# Editing a helical minibinder against a Bacteroidota polyketide cyclase family protein

The target was a Bacteroidota protein of the polyketide cyclase / dehydrase and lipid transport family, possibly a single domain of it. Its binding site combined a largely hydrophobic helical stretch with neighbouring loops and a little of a strand.

Target sequence: MTEFKTQTGRIAAPACRVFEVLSDWNQLEKIKEKIPESKLRGLEFDADSCRFVIDSYGVGEIALCISERNPCSAIKIKAEQSPIDFNAVISIEEENPEACLLTIGLEAALPFMLKHILSPSIQTGLDKILNLLTEYSY

The starting design was a 66-residue minibinder with two helices: LYHKNMGKPTDEMIRMVRMNIRMLRREIRRYRSSRKKSRKMKMLLRFLEGLLAVLEEDLREMKAAQ

The two are predicted to dock like this:
Amino acid sequence: MTEFKTQTGRIAAPACRVFEVLSDWNQLEKIKEKIPESKLRGLEFDADSCRFVIDSYGVGEIALCISERNPCSAIKIKAEQSPIDFNAVISIEEENPEACLLTIGLEAALPFMLKHILSPSIQTGLDKILNLLTEYSY
Amino acid sequence: LYHKNMGKPTDEMIRMVRMNIRMLRREIRRYRSSRKKSRKMKMLLRFLEGLLAVLEEDLREMKAAQ
């Protein structure tokens, strides 16, 4: 397993509010407007899942689901359909009653020969996702 | 994976991309020769083929910019 972790993002909203939004993906429809179709094609959300197509790099169809909800502190995500198996954790840490700190961790079953090829792109993509979530209106 | 804003490509960068292409071609050949492929293996093979095409384009661009 290869592990990745983002920078920390500060959100001017209570931790439990951020958790409420990020743990119910029906509430993320506005994020579609911030993601170009050229990056994620056909992005669709359910309350606990999403699917899309990445046309770059031969990735293809991706389906994700929420596997655990730890109230106000963490959301665990599993790849249900992906060329490479992975799990992610969105971690929410209360800074004060009106602000929290967000990080994303990822562990991926990268074949050994792909680690150095893909790791920079995976890290960059993960940090971009964090930035989107940090800039989101909660 | 190569972008113009990464500066001029060095011989070392080009050598690394060539090595990655060779490794990837070997792995693709190995997967193609497998008689029994799961759905996951088929998805991974398609991904590897797409990645190879990207690296081959990167190599062409790097050599042209050198």
């Amino acid at each position: 397993m290869t592990e990745f972790k983002t920078q920390t993002g500060r959100i001017a909203a209570p931790a439990c509010r951020v958790f409420e939004v990020l743990s119910d993906w029906n509430q993320l429809e506005k994020i579609k407007e911030k993601i170009p179709e050229s990056k994620l094609r056909g992005l669709e959300f359910d309350a606990d899942s999403c699917r899309f197509v990445i046309d770059s790099y031969g990735v293809g169809e991706i389906a994700l689901c929420i596997s655990e909800r730890n109230p106000c502190s963490a959301i665990k995500i599993k790849a249900e359909q992906s060329p490479i198996d992975f799990n992610a954790v969105i971690s929410i840490e209360e800074e004060n009653p009106e602000a929290c700190l967000l990080t994303i961790g990822l562990e991926a079953a990268l074949p050994f020969m792909l680690k150095h090829i893909l790791s920079p792109s995976i890290q960059t993509g993960l940090d971009k996702i964090l930035n989107l979530l940090t800039e989101y209106s909660y | 994976l190569y972008h113009k804003n990464m500066g001029k490509p060095t011989d070392e960068m080009i050598r690394m991309v060539r090595m990655n292409i060779r490794m990837l071609r070997r792995e693709i050949r190995r997967y193609r020769s497998s008689r029994k492929k799961s759905r996951k293996m088929k998805m991974l093979l398609r991904f590897l083929e797409g990645l190879l095409a990207v690296l081959e384009e990167d190599l062409r661009e790097m050599k042209a910019a050198q």

The binder's first helix lay against target M113 and I117. Its second ran across target L114, I117 and L118, reaching the loop bearing target Y57 and V59 and the segment from target Q81 to D85. All structures and binding effects described here were computed, and none was measured.

1. The first variant changed V to T at position 54, where the binder's second helix rested on target Y57. Its predicted affinity stayed about level with that of the starting design, which was kept. Threonine still met the tyrosine, and binder L51 gained a backbone-to-backbone hydrogen bond with it. Threonine's branched, valine-like shape probably explained the tolerance.

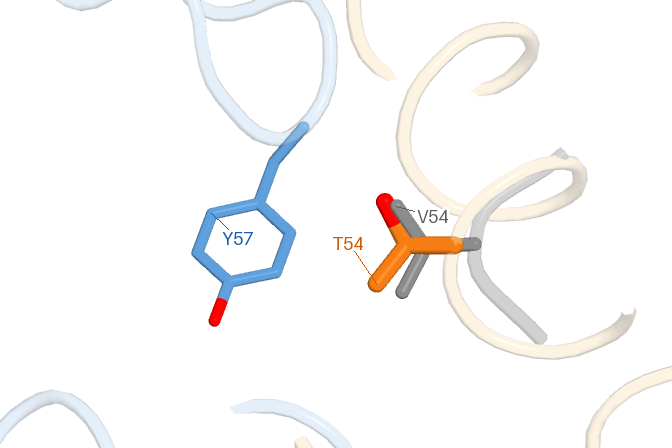
V to T at position 54 is shown beside target Y57, with the old side chain gray, the new one orange and target residues blue. Throughout, dashed lines are the polar contacts of just the one model drawn; the text follows the consensus of the predictions, so the two can differ.

2. L to R at position 51 replaced a second-helix leucine that sat against target I117 and L118. The edit was predicted to disfavor binding strongly and was dropped. The binder could no longer be placed with confidence, probably because a long, charged side chain is costly to bury among hydrocarbon groups.

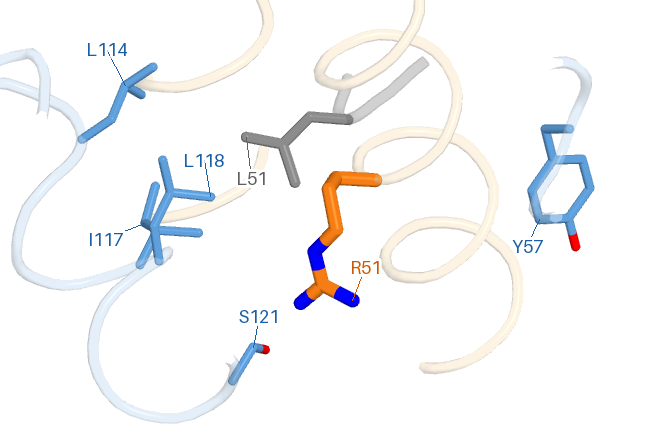
L to R at position 51 is shown with target Y57, L114, I117, L118 and S121.

3. P to A at position 9 altered a binder loop residue with no lasting target contact. The binder ended up binding worse in the prediction, so proline stayed. Alanine made no steady contact either, leaving the loss unexplained by the interface. Proline restricts the backbone and may have helped organize the loop.

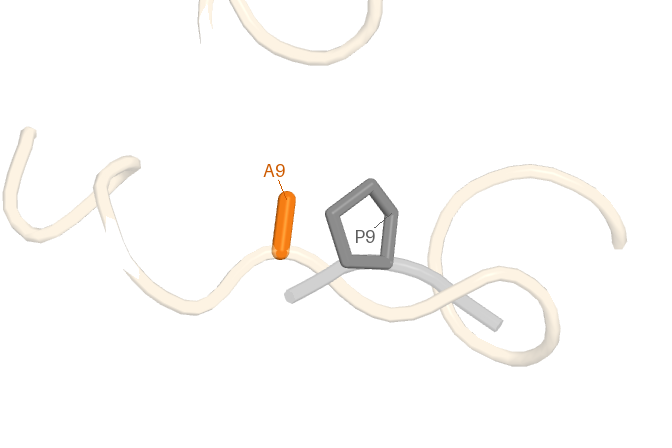
P to A at position 9 is shown, with no target residue near enough to draw.

4. This variant combined N to E at position 20, Y to N at position 31 and L to M at position 51. In the first helix, binder N20 touched target I117 and binder Y31 had no steady partner, while binder L51 met target I117 and L118. Per the model, the edits lowered affinity, and they were discarded. Glutamate kept target I117 and the new asparagine stayed unengaged. Methionine retained target L118 but traded I117 for Y57. Binder M23 also reached target F112, and binder F47 target L114, so added contacts did not guarantee improvement. No single edit could be blamed.

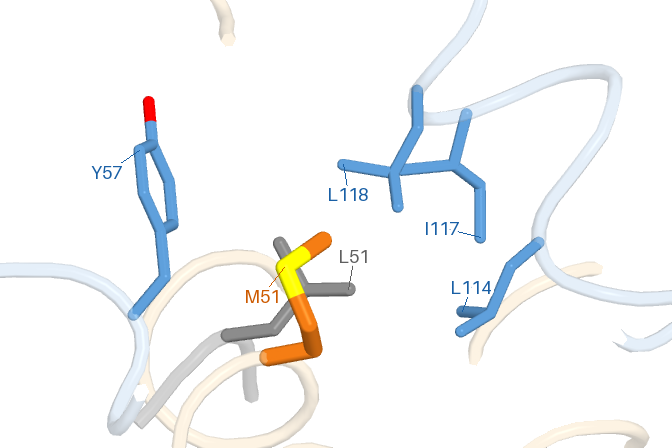
L to M at position 51 is shown with target Y57, L114, I117 and L118.

5. Next came L to H at position 1, L to T at position 51 and V to T at position 54. Binder L1, at the chain's tip, grazed target Y57, I117 and S121; binder L51 touched target I117 and L118, and binder V54 target Y57. With these edits made, the binder was expected to bind worse, and none was kept. Histidine only brushed target Y57, and binder T54 stayed against it. Binder T51 hydrogen-bonded to that tyrosine's backbone and, like binder F47, reached target L114, but it lost the leucine's contacts. The new bonds may not have repaid that loss, though position 1 could also have mattered.

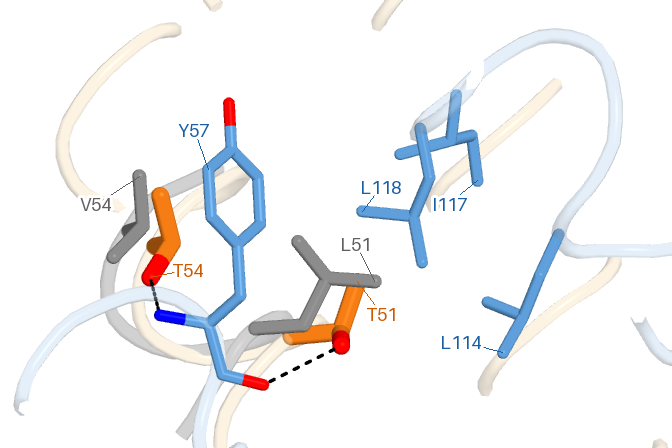
L to T at position 51 and V to T at position 54 are shown with target Y57, L114, I117 and L118.

6. R to K at position 39 replaced a second-helix arginine hydrogen-bonded to target Q81. Computed affinity stayed about level with that of the best design so far, still the starting one. Lysine kept the charge but found no regular partner, suggesting that the hydrogen bond contributed little.

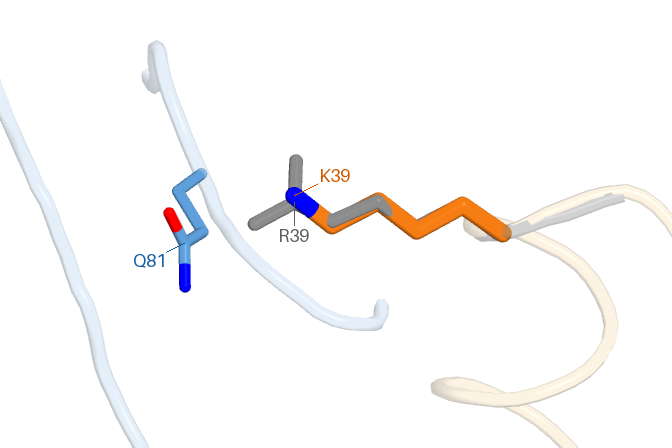
R to K at position 39 is shown with target Q81.

7. The second helix received M to K at position 43, F to Y at position 47 and G to D at position 50. The methionine had covered target S82 and P83, the phenylalanine had nestled among target Y57, V59, P83, I84 and L118, and the glycine had skimmed target Y57 and G58. Together the edits heavily disfavored modelled binding and were abandoned. No reliable bound arrangement emerged. Adding charges and a hydroxyl to a close-fitting, mostly nonpolar face was a plausible cause, though their effects could not be separated.

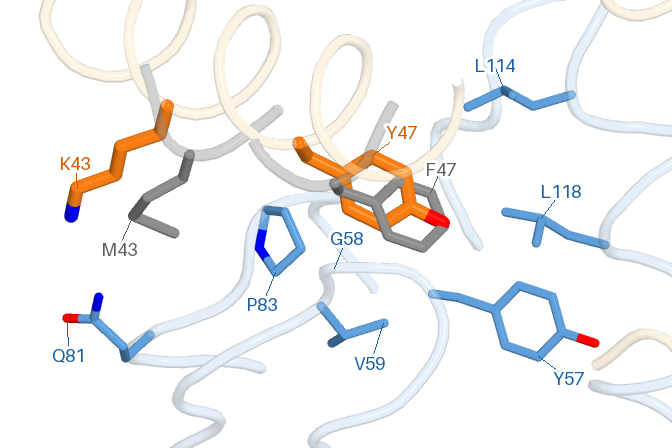
F to Y at position 47 and M to K at position 43 are shown with target Y57, G58, V59, Q81, P83, L114 and L118.

8. The same helix received R to K at position 39, F to V at position 47 and L to Q at position 48. The arginine had bonded to target Q81, the phenylalanine had touched target Y57, V59, P83, I84 and L118, and the leucine had met target L114. The binder ended up with better predicted binding, and this became the best design so far. Lysine lost the bond, valine kept only target V59 and P83, and glutamine stayed on target L114. Elsewhere, binder K40 gained a hydrogen bond to the backbone of target S82, binder L44 reached target P111, and binder L51 reached target Y57. The smaller valine may have let the helix settle more snugly, but no variant isolated it.

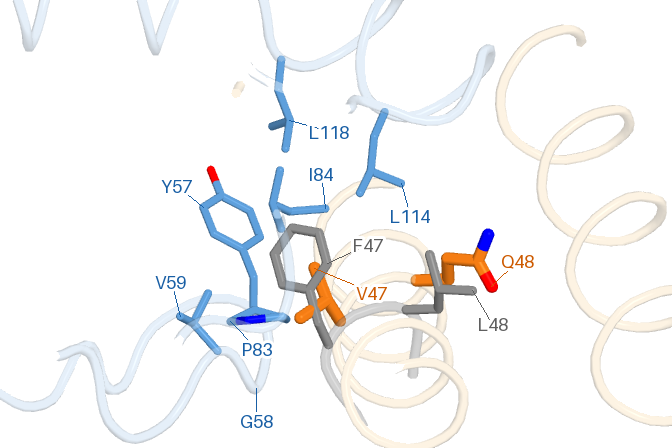
F to V at position 47 and L to Q at position 48 are shown with target Y57, G58, V59, P83, I84, L114 and L118.

9. On that new background, the first helix took N to T at position 20, L to I at position 24 and Y to N at position 31. Binder N20 had hydrogen-bonded to target H116 and touched target M113 and I117; binder L24 had met target M113, and binder Y31 had grazed target P111. Per the model, affinity fell sharply, and the variant was set aside. Its placement was too uncertain to reveal contacts. Threonine and isoleucine both branch near the backbone, which may have disturbed the helix or its fit.

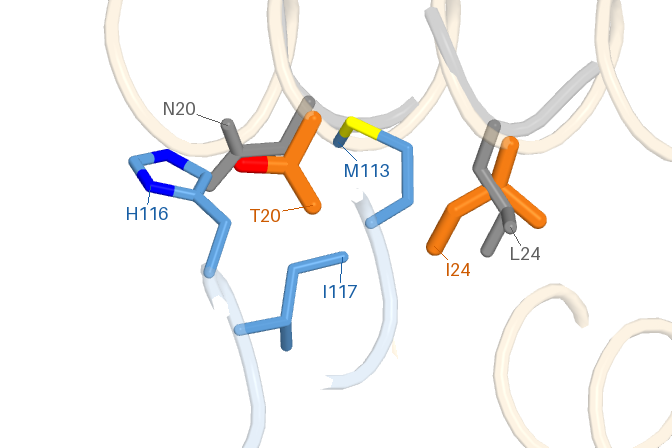
N to T at position 20 and L to I at position 24 are laid onto the earlier design's pose, with target M113, H116 and I117.

10. This variant carried L to Q at position 24, E to Q at position 27 and R to M at position 46. Binder L24 and E27 had leaned on target M113, while binder R46, in the second helix, had hydrogen-bonded to the backbone of target G58. So edited, the binder was expected to bind far worse, and the edits were dropped. No dependable complex was found. Added polarity beside target M113, or the inability of the new methionine's side chain to donate a hydrogen bond, could have contributed.

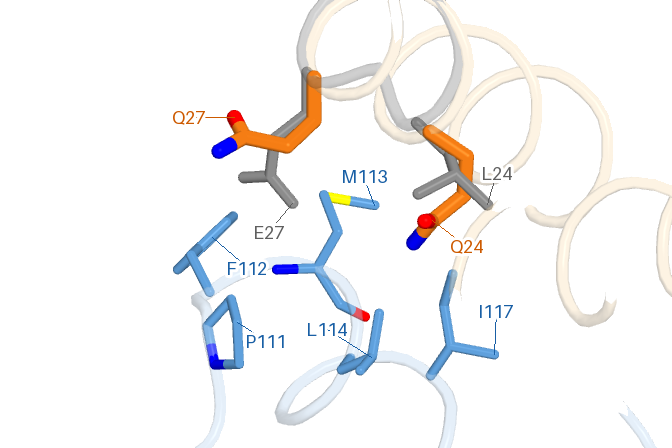
L to Q at position 24 and E to Q at position 27 are laid onto the earlier design's pose, with target P111, F112, M113, L114 and I117.

11. The next edits were N to E at position 20, M to R at position 43 and Q to M at position 48. The asparagine had engaged target M113, H116 and I117, the methionine target S82 and P83, and the glutamine target L114. Predicted affinity sank below that of the best design so far, which was retained. Binder E20 held target H116 and I117 but lost M113. Binder R43 and M48 kept their predecessors' contacts, and the arginine added hydrogen bonds to the backbone of target V59 and E61. However, binder K40 lost its bond to target S82, and binder L51 left target L114. These losses may have outweighed the gains.

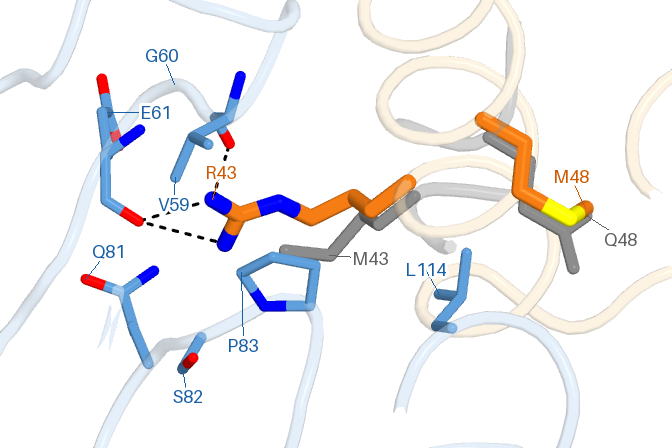
M to R at position 43 and Q to M at position 48 are shown with target V59, G60, E61, Q81, S82, P83 and L114.

12. R to M at position 30 changed a first-helix residue with no persistent target contact. The edit favored computed binding and was carried forward into the best design so far. Methionine had no steady partner either, so contacts did not explain the gain. Removing a charge from this arginine-rich helix may have eased repulsion within the binder.

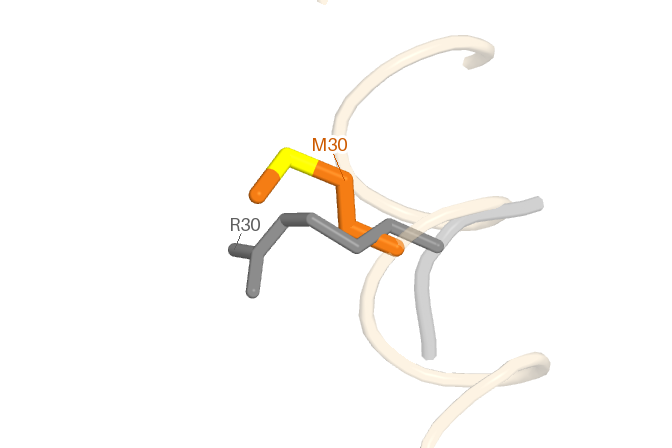
R to M at position 30 is shown, with no target residue near enough to draw.

13. K to E at position 63 reversed a charge near the end of the second helix, where lysine had no regular target partner. The binder ended up with about the same modelled binding, and lysine was kept. Glutamate was equally unengaged, which probably explained the indifference.

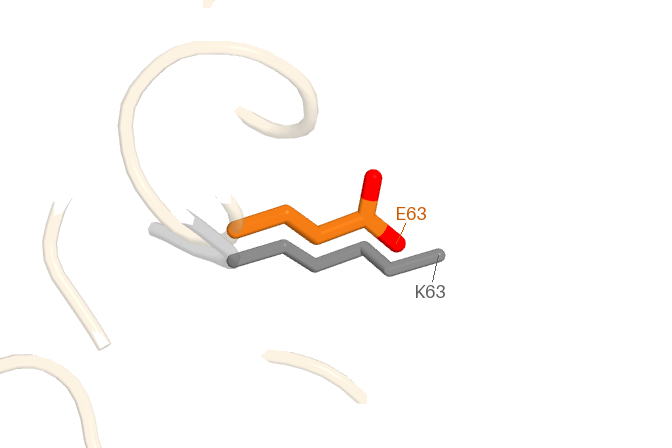
K to E at position 63 is shown, with no target residue in drawing range.

14. This variant joined N to G at position 5, S to A at position 33 and V to T at position 54. Binder N5, in a loop, and binder S33, in the first helix, lacked steady contacts, while binder V54 touched target Y57. Per the model, affinity hardly changed, and the edits were not adopted. Threonine preserved the contact and the other positions remained free, so the interface was probably little disturbed.

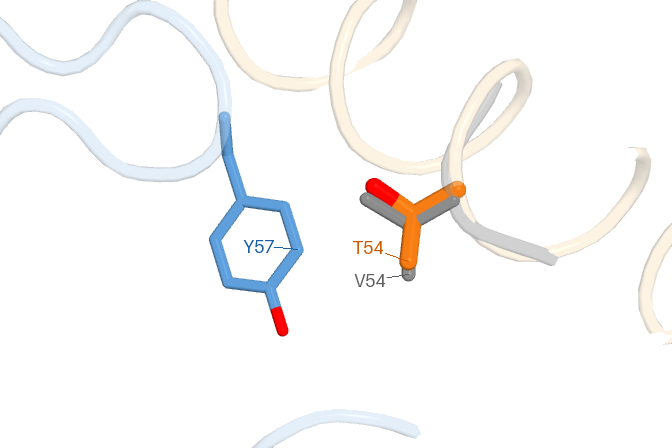
V to T at position 54 is shown with target Y57.

15. Then came E to Q at position 27, K to R at position 40 and V to D at position 54. Binder E27 had lain against target M113 and hydrogen-bonded to its backbone. In the second helix, binder K40 had formed a salt bridge with target D85, and binder V54 had met target Y57. With these edits made, the binder was predicted to bind far worse, and they were discarded. No trustworthy pose remained. Aspartate, charged and poor at forming helices, was a plausible culprit beside the aromatic ring, but either other edit could have shared the blame.

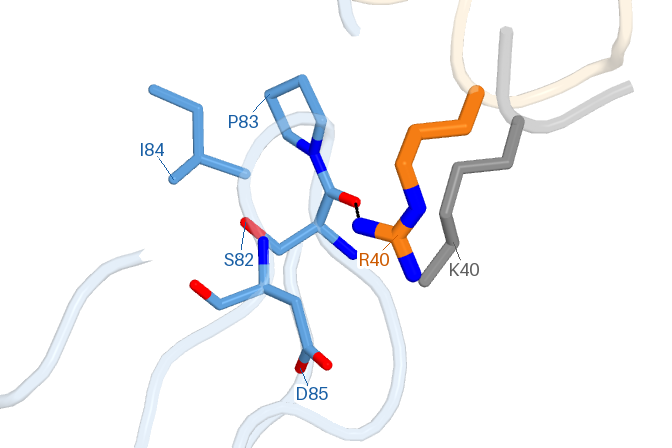
K to R at position 40 is shown with target S82, P83, I84 and D85.

16. N to G at position 5 was made alone, at a loop residue without a lasting target contact. Computed affinity stayed about level with that of the best design so far, which stood. Glycine also made no steady contact, suggesting that the asparagine side chain was dispensable.

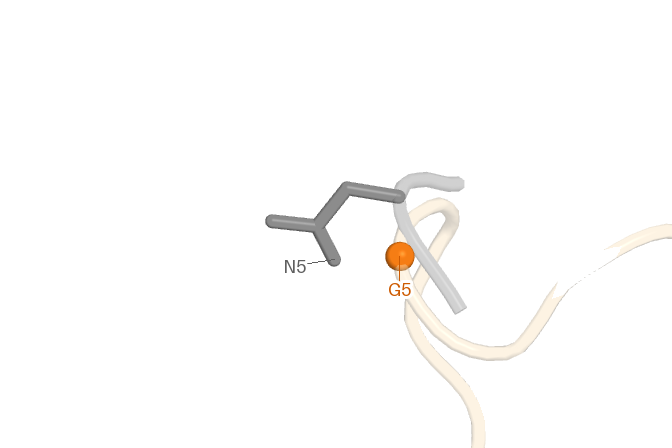
N to G at position 5 is shown, with no target residue near enough to draw.

17. L to Y at position 24 replaced a first-helix leucine that lightly brushed target M113, L114 and I117. The edit strongly disfavored predicted binding and was rejected. The model could not seat the binder confidently, perhaps because the ring was too bulky. Variants with isoleucine or glutamine here had also fared badly, albeit with other edits, hinting that leucine's shape mattered more than its light contacts implied.

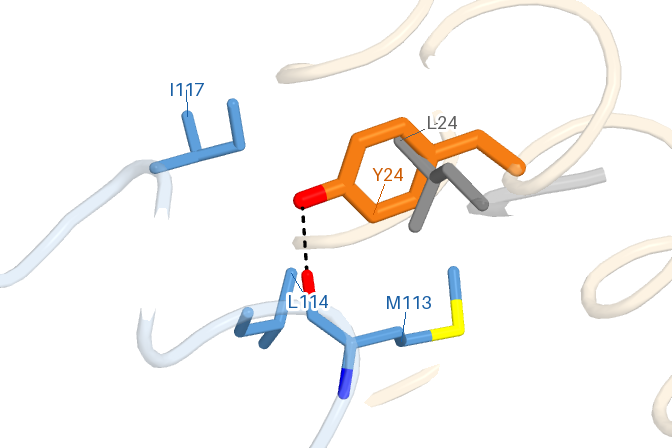
L to Y at position 24 is shown with target M113, L114 and I117.

18. V to T at position 54 again replaced the valine resting on target Y57, now in the best design so far. With this edit made, the binder was expected to bind about equally well, and valine stayed. Threonine again held the contact, supporting the inference that a small branched side chain sufficed.

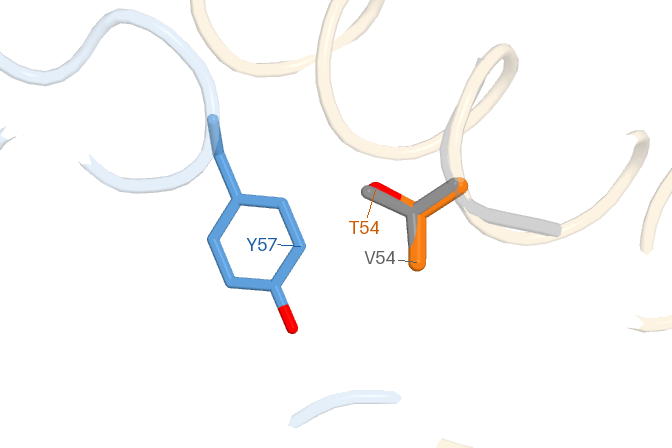
V to T at position 54 is shown beside target Y57.

The overall best design was variant 12, with a confidently modelled interface and far better predicted binding than the start. It carried R to M at position 30, R to K at position 39, F to V at position 47 and L to Q at position 48.

Final sequence: LYHKNMGKPTDEMIRMVRMNIRMLRREIRMYRSSRKKSKKMKMLLRVQEGLLAVLEEDLREMKAAQ

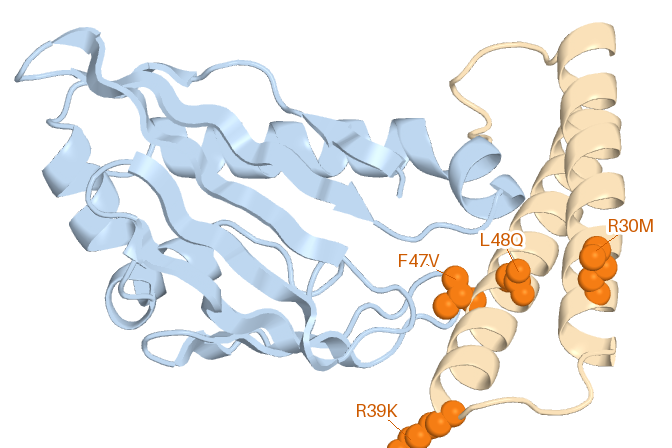
The whole final complex is shown with the target pale blue, the binder pale orange and the side chains that differ from the start as orange spheres.

The predictions favored a mostly hydrophobic second-helix face built around binder L51, which touched target Y57, L114, I117 and L118. Around it, binder M43 covered target S82 and P83, binder L44 met target I84 and P111, and binder L55 met target I117. Valine at position 47, against target V59 and P83, and glutamine at position 48, against target L114, were favored as part of a combination. Position 54 accepted valine or threonine beside target Y57. On the first helix, the favored design kept methionine at position 23 and leucine at position 24 next to target M113.

Polar links completed the predicted interface: binder N20 to target H116, binder E27 to the backbone of target M113, binder K40 to target D85, and binder R46 to the backbone of target G58. Every variant altering these fared worse, although none was changed alone. Away from the interface, the predictions favored proline at position 9 and methionine at position 30. They argued most clearly against arginine at position 51 and tyrosine at position 24 and, less directly, against new charges at positions 43, 50 and 54.